A histidine sits partway along a strand of this target, a glycosyltransferase family 2 protein from Bacillota, and it is an unusual thing to build against: an aromatic ring that is also polar and can sometimes carry a positive charge. The sequence used here, which may be one domain of the full protein, reads: MSENKEPLVTTVITTYKRKPEIVKRALDSIVGQTYDNIEIFVVNDCPTDKKLIEDLKNMIASSSGDRTVHYIVVEKNGGACRARNIALEKAKGKYFACLDDDDEWLPKKIELQVRALEEHPDAVIAYCNAVIRYADIGKETVRFNKKTK

That histidine is His70. Its strand runs from Val69 to Val73, with the target's Thr68 just before it. Around it lie a greasy patch (Ile60, Ala61), a basic pair (Lys90, Lys92) and some acids (Glu39, Asp36, Asp66). The binder is a nanobody, numbered here straight along its chain, and its starting sequence is: QVQLQESGGGLVQAGGSLRLSCAASERTFSIPYMGWFRQGPGKEREFAAAIVRRGGRTYYADSVKGRFTISRDNDKNTVYLQMNSLKPDDTAVYYCAAWKVLIYRGNKPDAAGAYWGQGTQVTVSS

A model of the two together, with the target as the first chain:
């Protein structure tokens, strides 16, 4: 039934010249979310490093589990904001959340934030991701990008 | 051993319709993406459509949006491509594929590590 379907959340990791192991930690934290209906974008803003492109591709393939993962290699370096916008243009989610490539989310992050947003439909203001370093687990600022036309 | 097998190609007049089928082994059908790429005469292989296993979301190339519909039958381990309003430019060998990660280089989607079918010819006459 339609009321049993949870809304799709688009999640984005943007990365530039970062070791794949660091990006893997961020990706694993999204793959491991308790929330089911997630699509994941990893946007590599470094089109000139062929080895990193390949290493990230292999890491993503090994870490994606059952999640839908899109790996984007930009045509030209443009910075994190432009990289997020590239993912947003392809996004199909009702909600949009960004995660820095050197941070991670707690397992229930998306579940709790979607619950809160669904309880306040007039406040469908998109929030950018709050960055949570490993040492700060249990503290978070949550942002989802508002999906606008 | 055949992991993906296409059928349903053929000759059709412009404006017509065809439905392609891609039967997959149980193991290959569990891969997160299945879909279709096509290669027209003298052109590079290009993405046409994809459907994800989990949740059934669909993705289309701009050139086929609104005309092609991809679907998935989990009971038959089969993916279909319904092609309507066909144009001569749709003439191509259509390849079924299964892949784990959809990679984009700029705006060009490509299937990393894909398993490929043998292809089925679609010819659209004017």
């Amino acid at each position: 039934m339609s009321e049993n379907k949870e809304p799709l959340v688009t999640t984005v990791i943007t990365t530039y010249k970062r070791k794949p192991e660091i990006v893997k930690r961020a990706l694993d934290s999204i793959v491991g979310q308790t929330y089911d209906n997630i699509e994941i974008f990893v946007v590599n803003d470094c089109p000139t490093d062929k080895k990193l492109i390949e290493d990230l591709k292999n890491m993503i393939a090994s870490s994606s589990g059952d999640r839908t993962v899109h790996y984007i290699v930009v045509e030209k370096n443009g910075g994190a904001c432009r990289a997020r916008n590239i993912a947003l243009e392809k996004a199909k989610g009702k909600y949009f959340a960004c995660l820095d490539d050197d941070d991670e989310w707690l397992p229930k992050k998306i579940e709790l934030q979607v619950r809160a947003l669904e309880e306040h439909p007039d406040a469908v203001i998109a929030y950018c991701n709050a960055v949570i370093r490993y040492a700060d687990i249990g503290k978070e600022t949550v942002r989802f990008n508002k999906k606008t036309k | 051993q055949v992991q993906l097998q296409e059928s349903g190609g053929g000759l059709v007049q412009a404006g017509g319709s065809l439905r392609l089928s891609c039967a997959a082994s149980e193991r290959t059908f569990s891969i997160p993406y299945m879909g279709w790429f096509r290669q027209g005469p003298g052109k590079e292989r290009e993405f046409a459509a994809a459907i994800v296993r989990r949740g059934g979301r669909t993705y289309y190339a701009d050139s086929v949006k609104g005309r092609f519909t991809i679907s998935r039958d989990n009971d038959k381990n089969t993916v279909y491509l319904q092609m309507n309003s066909l144009k001569p430019d749709d003439t191509a060998v259509y390849y079924c594929a299964a892949w784990k990660v959809l990679i984009y280089r700029g705006n060009k989607p490509d299937a990393a590590g894909a398993y490929w079918g043998q292809g089925t010819q679609v010819t659209v006459s004017s």

At the start, its third loop (CDR3) lies along the target's strand and pairs with it backbone to backbone, through Leu102, Tyr104 and Gly106. CDR1 and CDR2 cover the sides. Each round tries a change on the best design so far, the parent. Every structure and every outcome below is computed, not measured, and may be wrong.

The first round is Y33H, in CDR1. In the parent, Tyr33 packs on the target's Thr68, and its side chain hydrogen-bonds to the backbone of Val69. The Y33H variant is predicted to bind the target less tightly than the parent, so the parent stays. The model doesn't settle on a placement for the new histidine, so there are no new contacts to read. A likely reason is that histidine's ring is smaller and more polar than tyrosine's, and covers Thr68 less well.

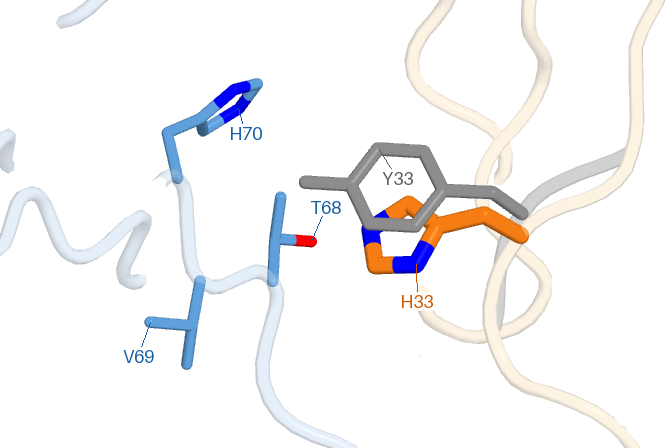
Close-up of Y33H, with the old side chain in gray, the new one in orange and the target's Thr68, Val69 and His70 in blue. These views use one predicted model apiece and draw its polar contacts as dashes; the description keeps to bonds found in a majority of the models.

Next comes Y104N, in the middle of CDR3. Tyr104 packs on the target's His70, Ile72 and Lys90, while its backbone pairs with Tyr71 and Val73. Against this target, Y104N is likely worse than the parent, by the model's estimate, and is dropped. Asparagine's position is left uncertain. It is small and has no ring, so it probably can't fill the space between those three target residues.

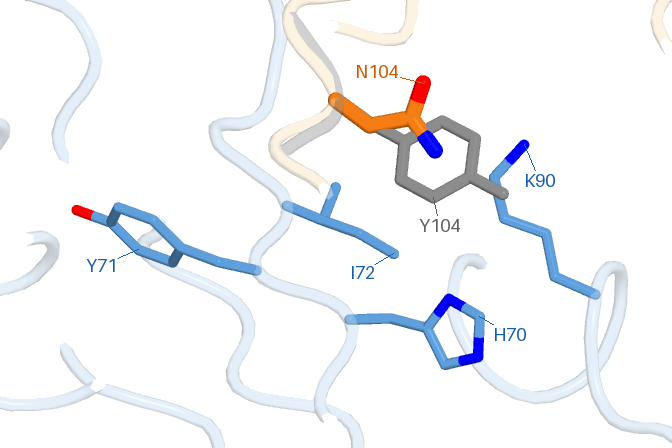
Close-up of Y104N, with the target's His70, Tyr71, Ile72 and Lys90.

The same tyrosine changes again in Y104P, with the same contacts at stake: His70, Ile72 and Lys90 under the ring, Tyr71 and Val73 along the backbone. The predicted affinity points down, and a long way down, so the parent holds. No reliable pose comes with it. Proline lacks the ring, and it also lacks the backbone N-H that other residues can offer to a neighboring strand, which may be why the predicted loss is so large.

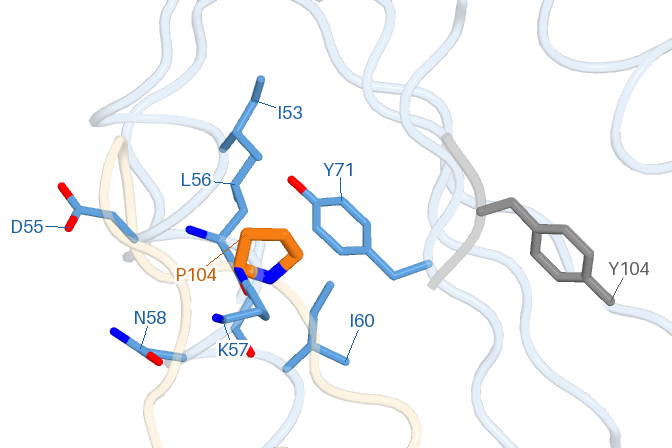
Close-up of Y104P, laid onto the earlier design's pose, with target residues including Ile53, Lys57, Ile60 and Tyr71.

Round four pairs two CDR2 mutations, R54K/Y59F. Arg54 forms a salt bridge with the target's Asp36 and packs on Asp66, though it also sits near a like charge, Arg67. Tyr59 hydrogen-bonds with Glu39 and His70 and packs on His70 and Lys92. R54K/Y59F versus the parent: weaker, the model predicts, and the parent is kept. Neither new side chain gets a dependable placement. Lysine keeps the charge and phenylalanine keeps the ring, so the loss may lie in the polar groups they give up, but this round can't say which mutation matters.

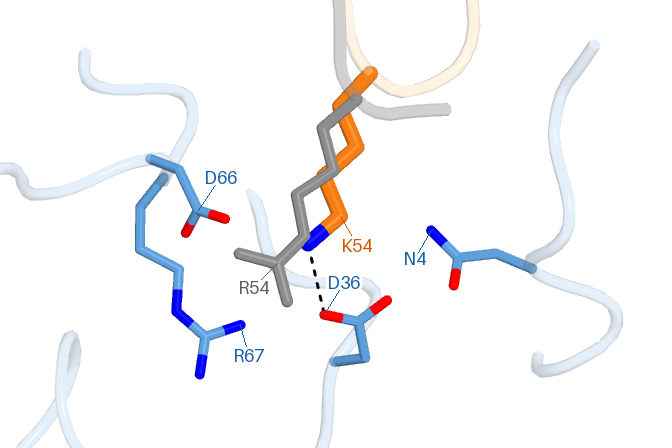
Close-up of R54K, with the target's Asn4, Asp36, Asp66 and Arg67.

R57F is also in CDR2. Arg57 packs on the target's Leu8 and hydrogen-bonds with Asn37 and Thr68. Versus the parent, R57F is predicted to bind much worse, and it goes no further. The model offers no trustworthy contacts for the phenylalanine. The plain inference is that a purely greasy ring can't replace polar contacts with Asn37 and Thr68.

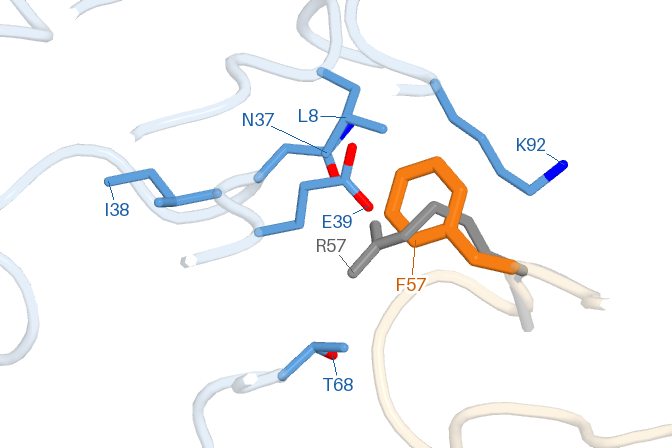
Close-up of R57F, laid onto the earlier design's pose, with target residues including Leu8, Asn37, Thr68 and Lys92.

Now a double, Y59W/V101D. Tyr59 has the contacts already described, with the target's Glu39, His70 and Lys92. Val101, in CDR3, packs on the greasy pair Ile60 and Ala61. For Y59W/V101D, the model expects binding to fall sharply, and the parent stays in place. Neither residue is placed with confidence. An acid facing Ile60 and Ala61 looks like a poor match, and tryptophan is bulkier than tyrosine, but the two effects can't be separated.

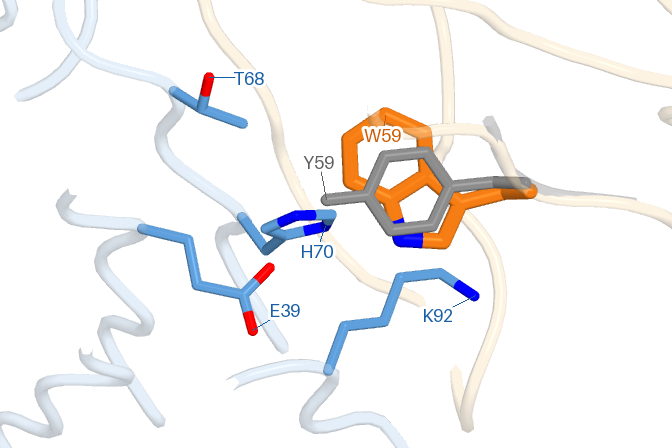
Close-up of Y59W, laid onto the earlier design's pose, with the target's Glu39, Thr68, His70 and Lys92.

Y59V tests that tyrosine alone. It gives up the ring on His70 and Lys92 as well as the hydrogen bonds with Glu39 and His70. The Y59V variant is predicted to bind less tightly than the parent, which is retained. Where the valine ends up is unclear. It is greasy but small, with neither ring nor hydroxyl, so it probably leaves both jobs undone.

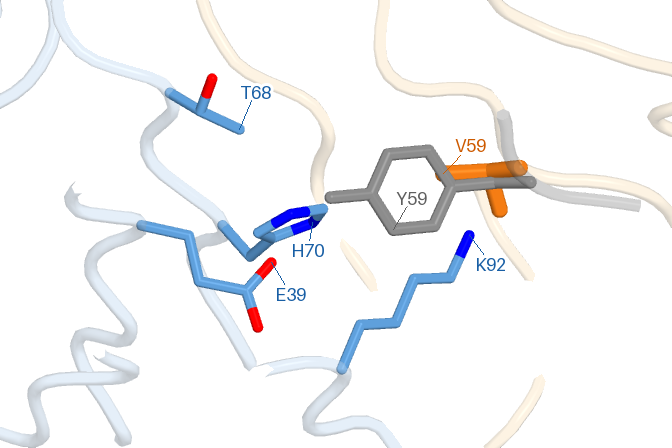
Close-up of Y59V, with the target's Glu39, Thr68, His70 and Lys92.

Position 57 returns with R57Y, replacing the arginine that packs on the target's Leu8 and hydrogen-bonds with Asn37 and Thr68. Against the target, R57Y is likely better than the parent, according to the model, and it becomes the new parent. Tyr57 still packs on Leu8, but the two hydrogen bonds are gone, and the binder's Val101 now also reaches the target's Val69. The contacts don't fully explain the gain. Tyrosine's mix of ring and hydroxyl may simply suit this partly polar spot better than phenylalanine does.

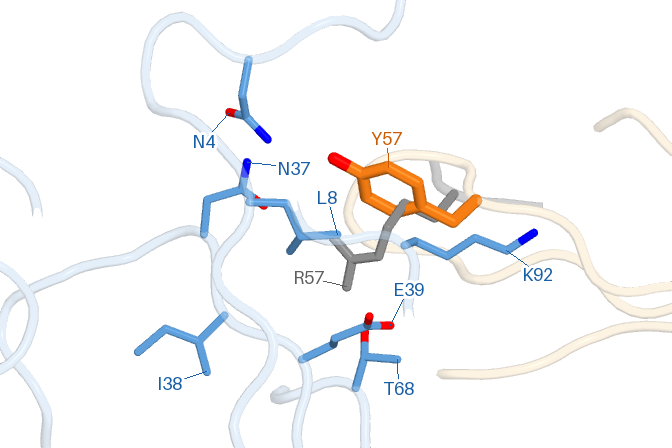
Close-up of R57Y, with target residues including Leu8, Asn37, Thr68 and Lys92.

On this new parent comes Y59F alone. Tyr59 still hydrogen-bonds with the target's Glu39 and His70 and packs on His70 and Lys92. The predicted affinity goes down, so the mutation is not carried forward. This time the pose is readable: Phe59 keeps its packing on His70 and Lys92 but loses both hydrogen bonds, and the binder's Tyr104 no longer packs on His70. The missing hydroxyl is the likely cause.

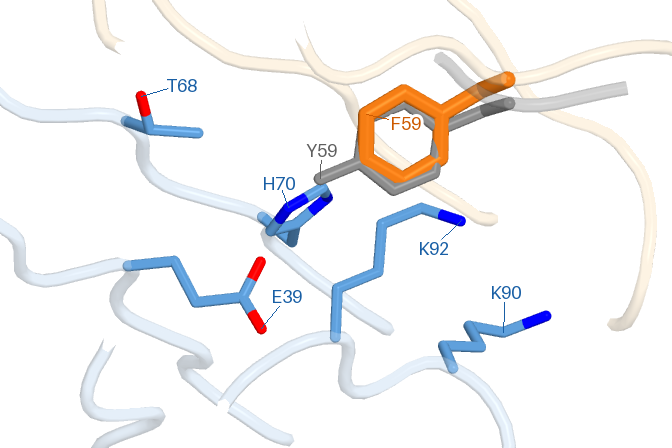
Close-up of Y59F, with the target's Glu39, Thr68, His70, Lys90 and Lys92.

V52N follows, in CDR2, where Val52 makes only light contact with the target's Thr68. V52N versus the parent: much weaker, by prediction, and the parent remains. The asparagine has no settled position. So light a contact doesn't account for so large a predicted drop; the most one can infer is that a polar side chain suits this spot less than a greasy one.

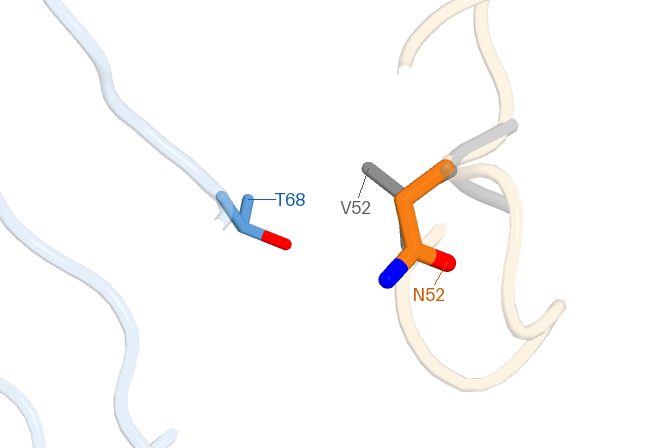
Close-up of V52N, laid onto the earlier design's pose, with the target's Thr68.

Y104V goes back to the CDR3 tyrosine that packs on the target's His70, Ile72 and Lys90. Versus the parent, Y104V is predicted to bind far worse, and it is set aside. Its contacts can't be read with any certainty. Valine is greasy like part of the ring but much smaller, so size and aromatic character both seem to count here.

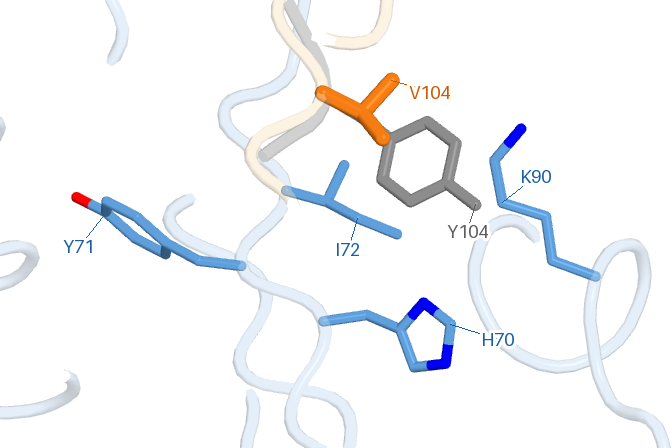
Close-up of Y104V, with the target's His70, Tyr71, Ile72 and Lys90.

Another pair, Y33N/G55L, joins CDR1 and CDR2. Tyr33 packs on the target's Thr68 and hydrogen-bonds to the backbone of Val69; Gly55 only grazes Ser2. For Y33N/G55L, the model expects binding to drop steeply, so the parent is unchanged. Neither new residue is placed reliably. Asparagine loses the ring and leucine adds bulk where there was none, and either could be to blame.

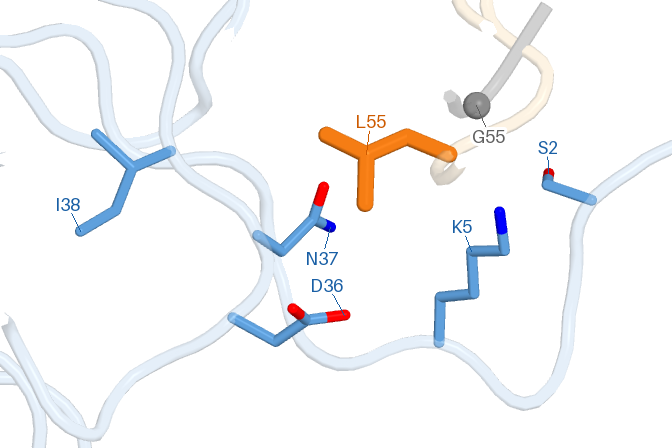
Close-up of G55L, with target residues including Ser2, Lys5, Asp36 and Asn37.

G55S takes the glycine by itself, with its slight touch on the target's Ser2. The G55S variant is predicted to bind far less tightly than the parent, which carries on. Again there is no firm pose. Serine is small and polar, so even a modest side chain seems unwelcome here, though the faint contact with Ser2 doesn't explain a loss this large.

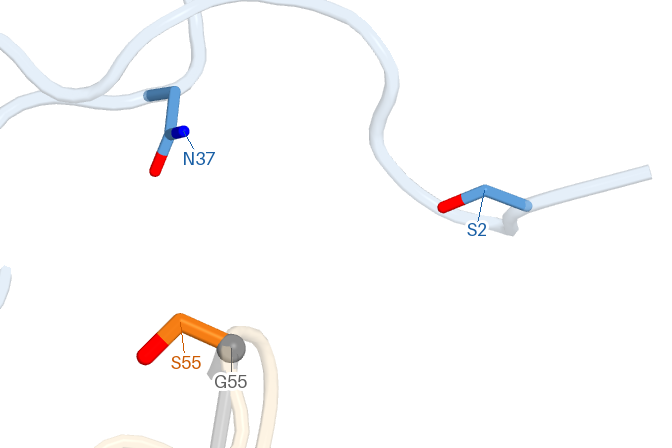
Close-up of G55S, with the target's Ser2 and Asn37.

R105Y moves to CDR3, where Arg105 makes little contact with the target's Val73. Against the target, R105Y is likely much better than the parent, the model suggests, and it takes over as parent. Tyr105 now packs on Val73, while neighboring Tyr104 loses its packing on His70. An aromatic ring is a more natural partner for a valine than a charged arginine is, which probably outweighs that loss.

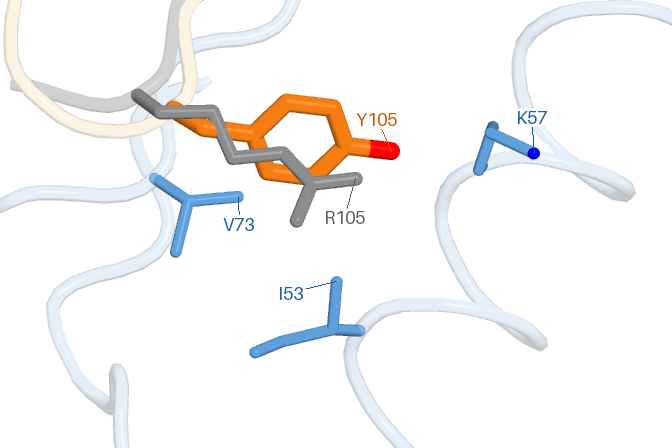
Close-up of R105Y, with the target's Ile53, Lys57 and Val73.

Y59D tries an acid at position 59. In the current parent, Tyr59 packs on the target's His70 and Lys92. The predicted affinity falls heavily, and the parent survives. Asp59 does form a salt bridge with the target's Lys90, but the whole pose shifts: Tyr33 and Tyr57 move onto His70, giving up Thr68 and Leu8 respectively, and Val101 leaves Val69. One new charge pair apparently doesn't make up for a lost ring.

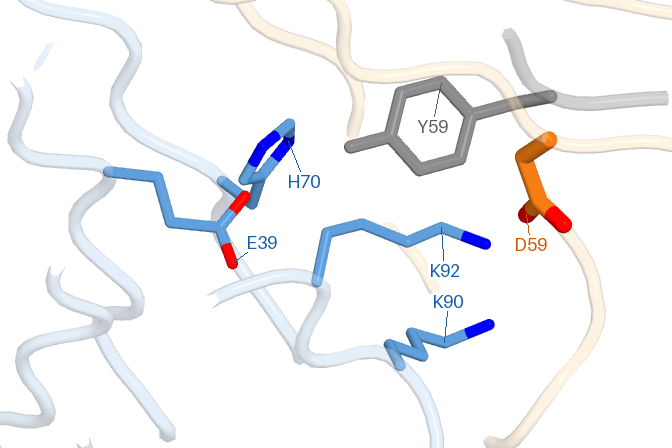
Close-up of Y59D, with the target's Glu39, His70, Lys90 and Lys92.

Two mutations arrive together in Y33F/L102F. Tyr33 packs on the target's Thr68 and Val69 and hydrogen-bonds with His70 and the backbone of Val69. Leu102, in CDR3, pairs through its backbone with Val69 and Tyr71. Y33F/L102F versus the parent: stronger, in the model's view, and it becomes the parent. Phe33 loses the hydrogen bonds but packs on Thr68, Val69 and His70. Phe102 keeps its backbone pairing and adds packing on His70. Tyr104 regains His70, and Asn107 gains a hydrogen bond with the target's Glu75. More aromatic surface around His70 is a fair guess at the reason, but the credit can't be divided.

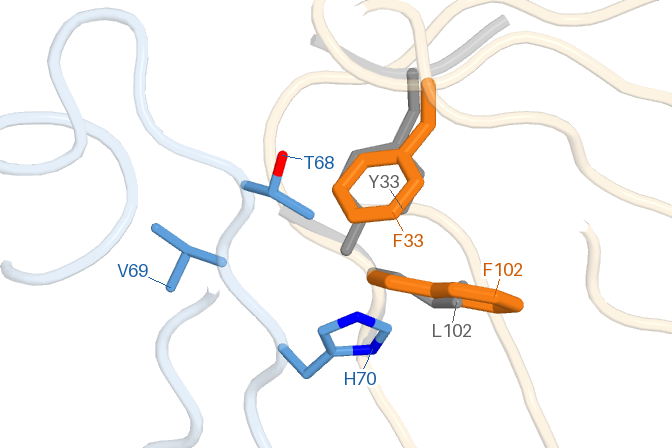
Close-up of Y33F/L102F, with the target's Thr68, Val69 and His70.

Y104F removes only a hydroxyl. Tyr104 now hydrogen-bonds with the target's His70 and packs on His70, Ile72 and Lys90. Versus the parent, Y104F is predicted to bind about equally well, so the parent stays. Phe104 keeps Ile72, Lys90 and the backbone pairing but loses His70, and Tyr59 loses its contacts with Glu39 and its packing on His70. The ring seems to matter more here than the hydroxyl.

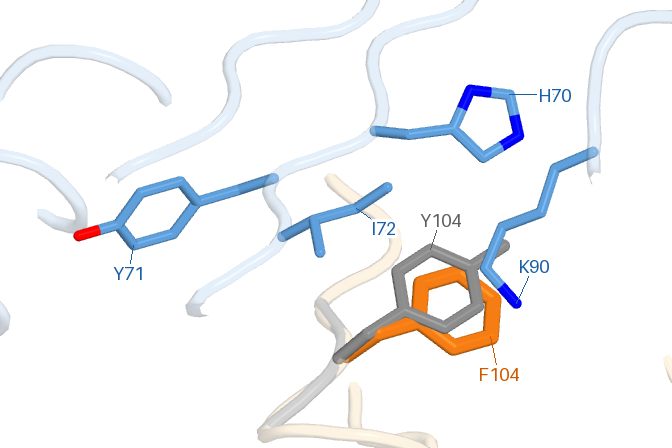
Close-up of Y104F, with the target's His70, Tyr71, Ile72 and Lys90.

That is the last round. The best design carries R57Y, R105Y, Y33F and L102F, and is predicted to bind far better than the start. Its sequence is: QVQLQESGGGLVQAGGSLRLSCAASERTFSIPFMGWFRQGPGKEREFAAAIVRRGGYTYYADSVKGRFTISRDNDKNTVYLQMNSLKPDDTAVYYCAAWKVFIYYGNKPDAAGAYWGQGTQVTVSS

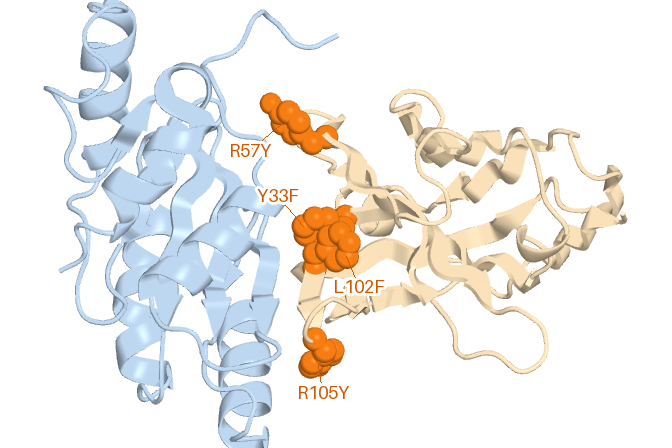
The whole final complex, with the target in pale blue, the binder in pale orange and the side chains that differ from the start as orange spheres.

So what does this target want from a binder? The predictions favor a CDR3 that pairs with the Val69 to Val73 strand, and aromatic side chains around His70. Position 104 needs a large ring, with or without a hydroxyl; asparagine, valine and proline all look worse. Position 59 is stricter: tyrosine, with both ring and hydroxyl, beats phenylalanine, valine and aspartate, and tryptophan fails too, though only in a pair.

At 57, tyrosine is favored over arginine, and phenylalanine is best avoided. At 105, a tyrosine against Val73 beats an arginine. Position 33 seems to want a large ring rather than histidine, and phenylalanine looks good there alongside Phe102, though neither has been tested alone. At the edges, the predictions favor keeping Val52 greasy and leaving Gly55 bare. Arg54 faces the acids Asp36 and Asp66, and Val101 faces Ile60 and Ala61; both are sensible to keep, but they were changed only in pairs, so that advice is more tentative.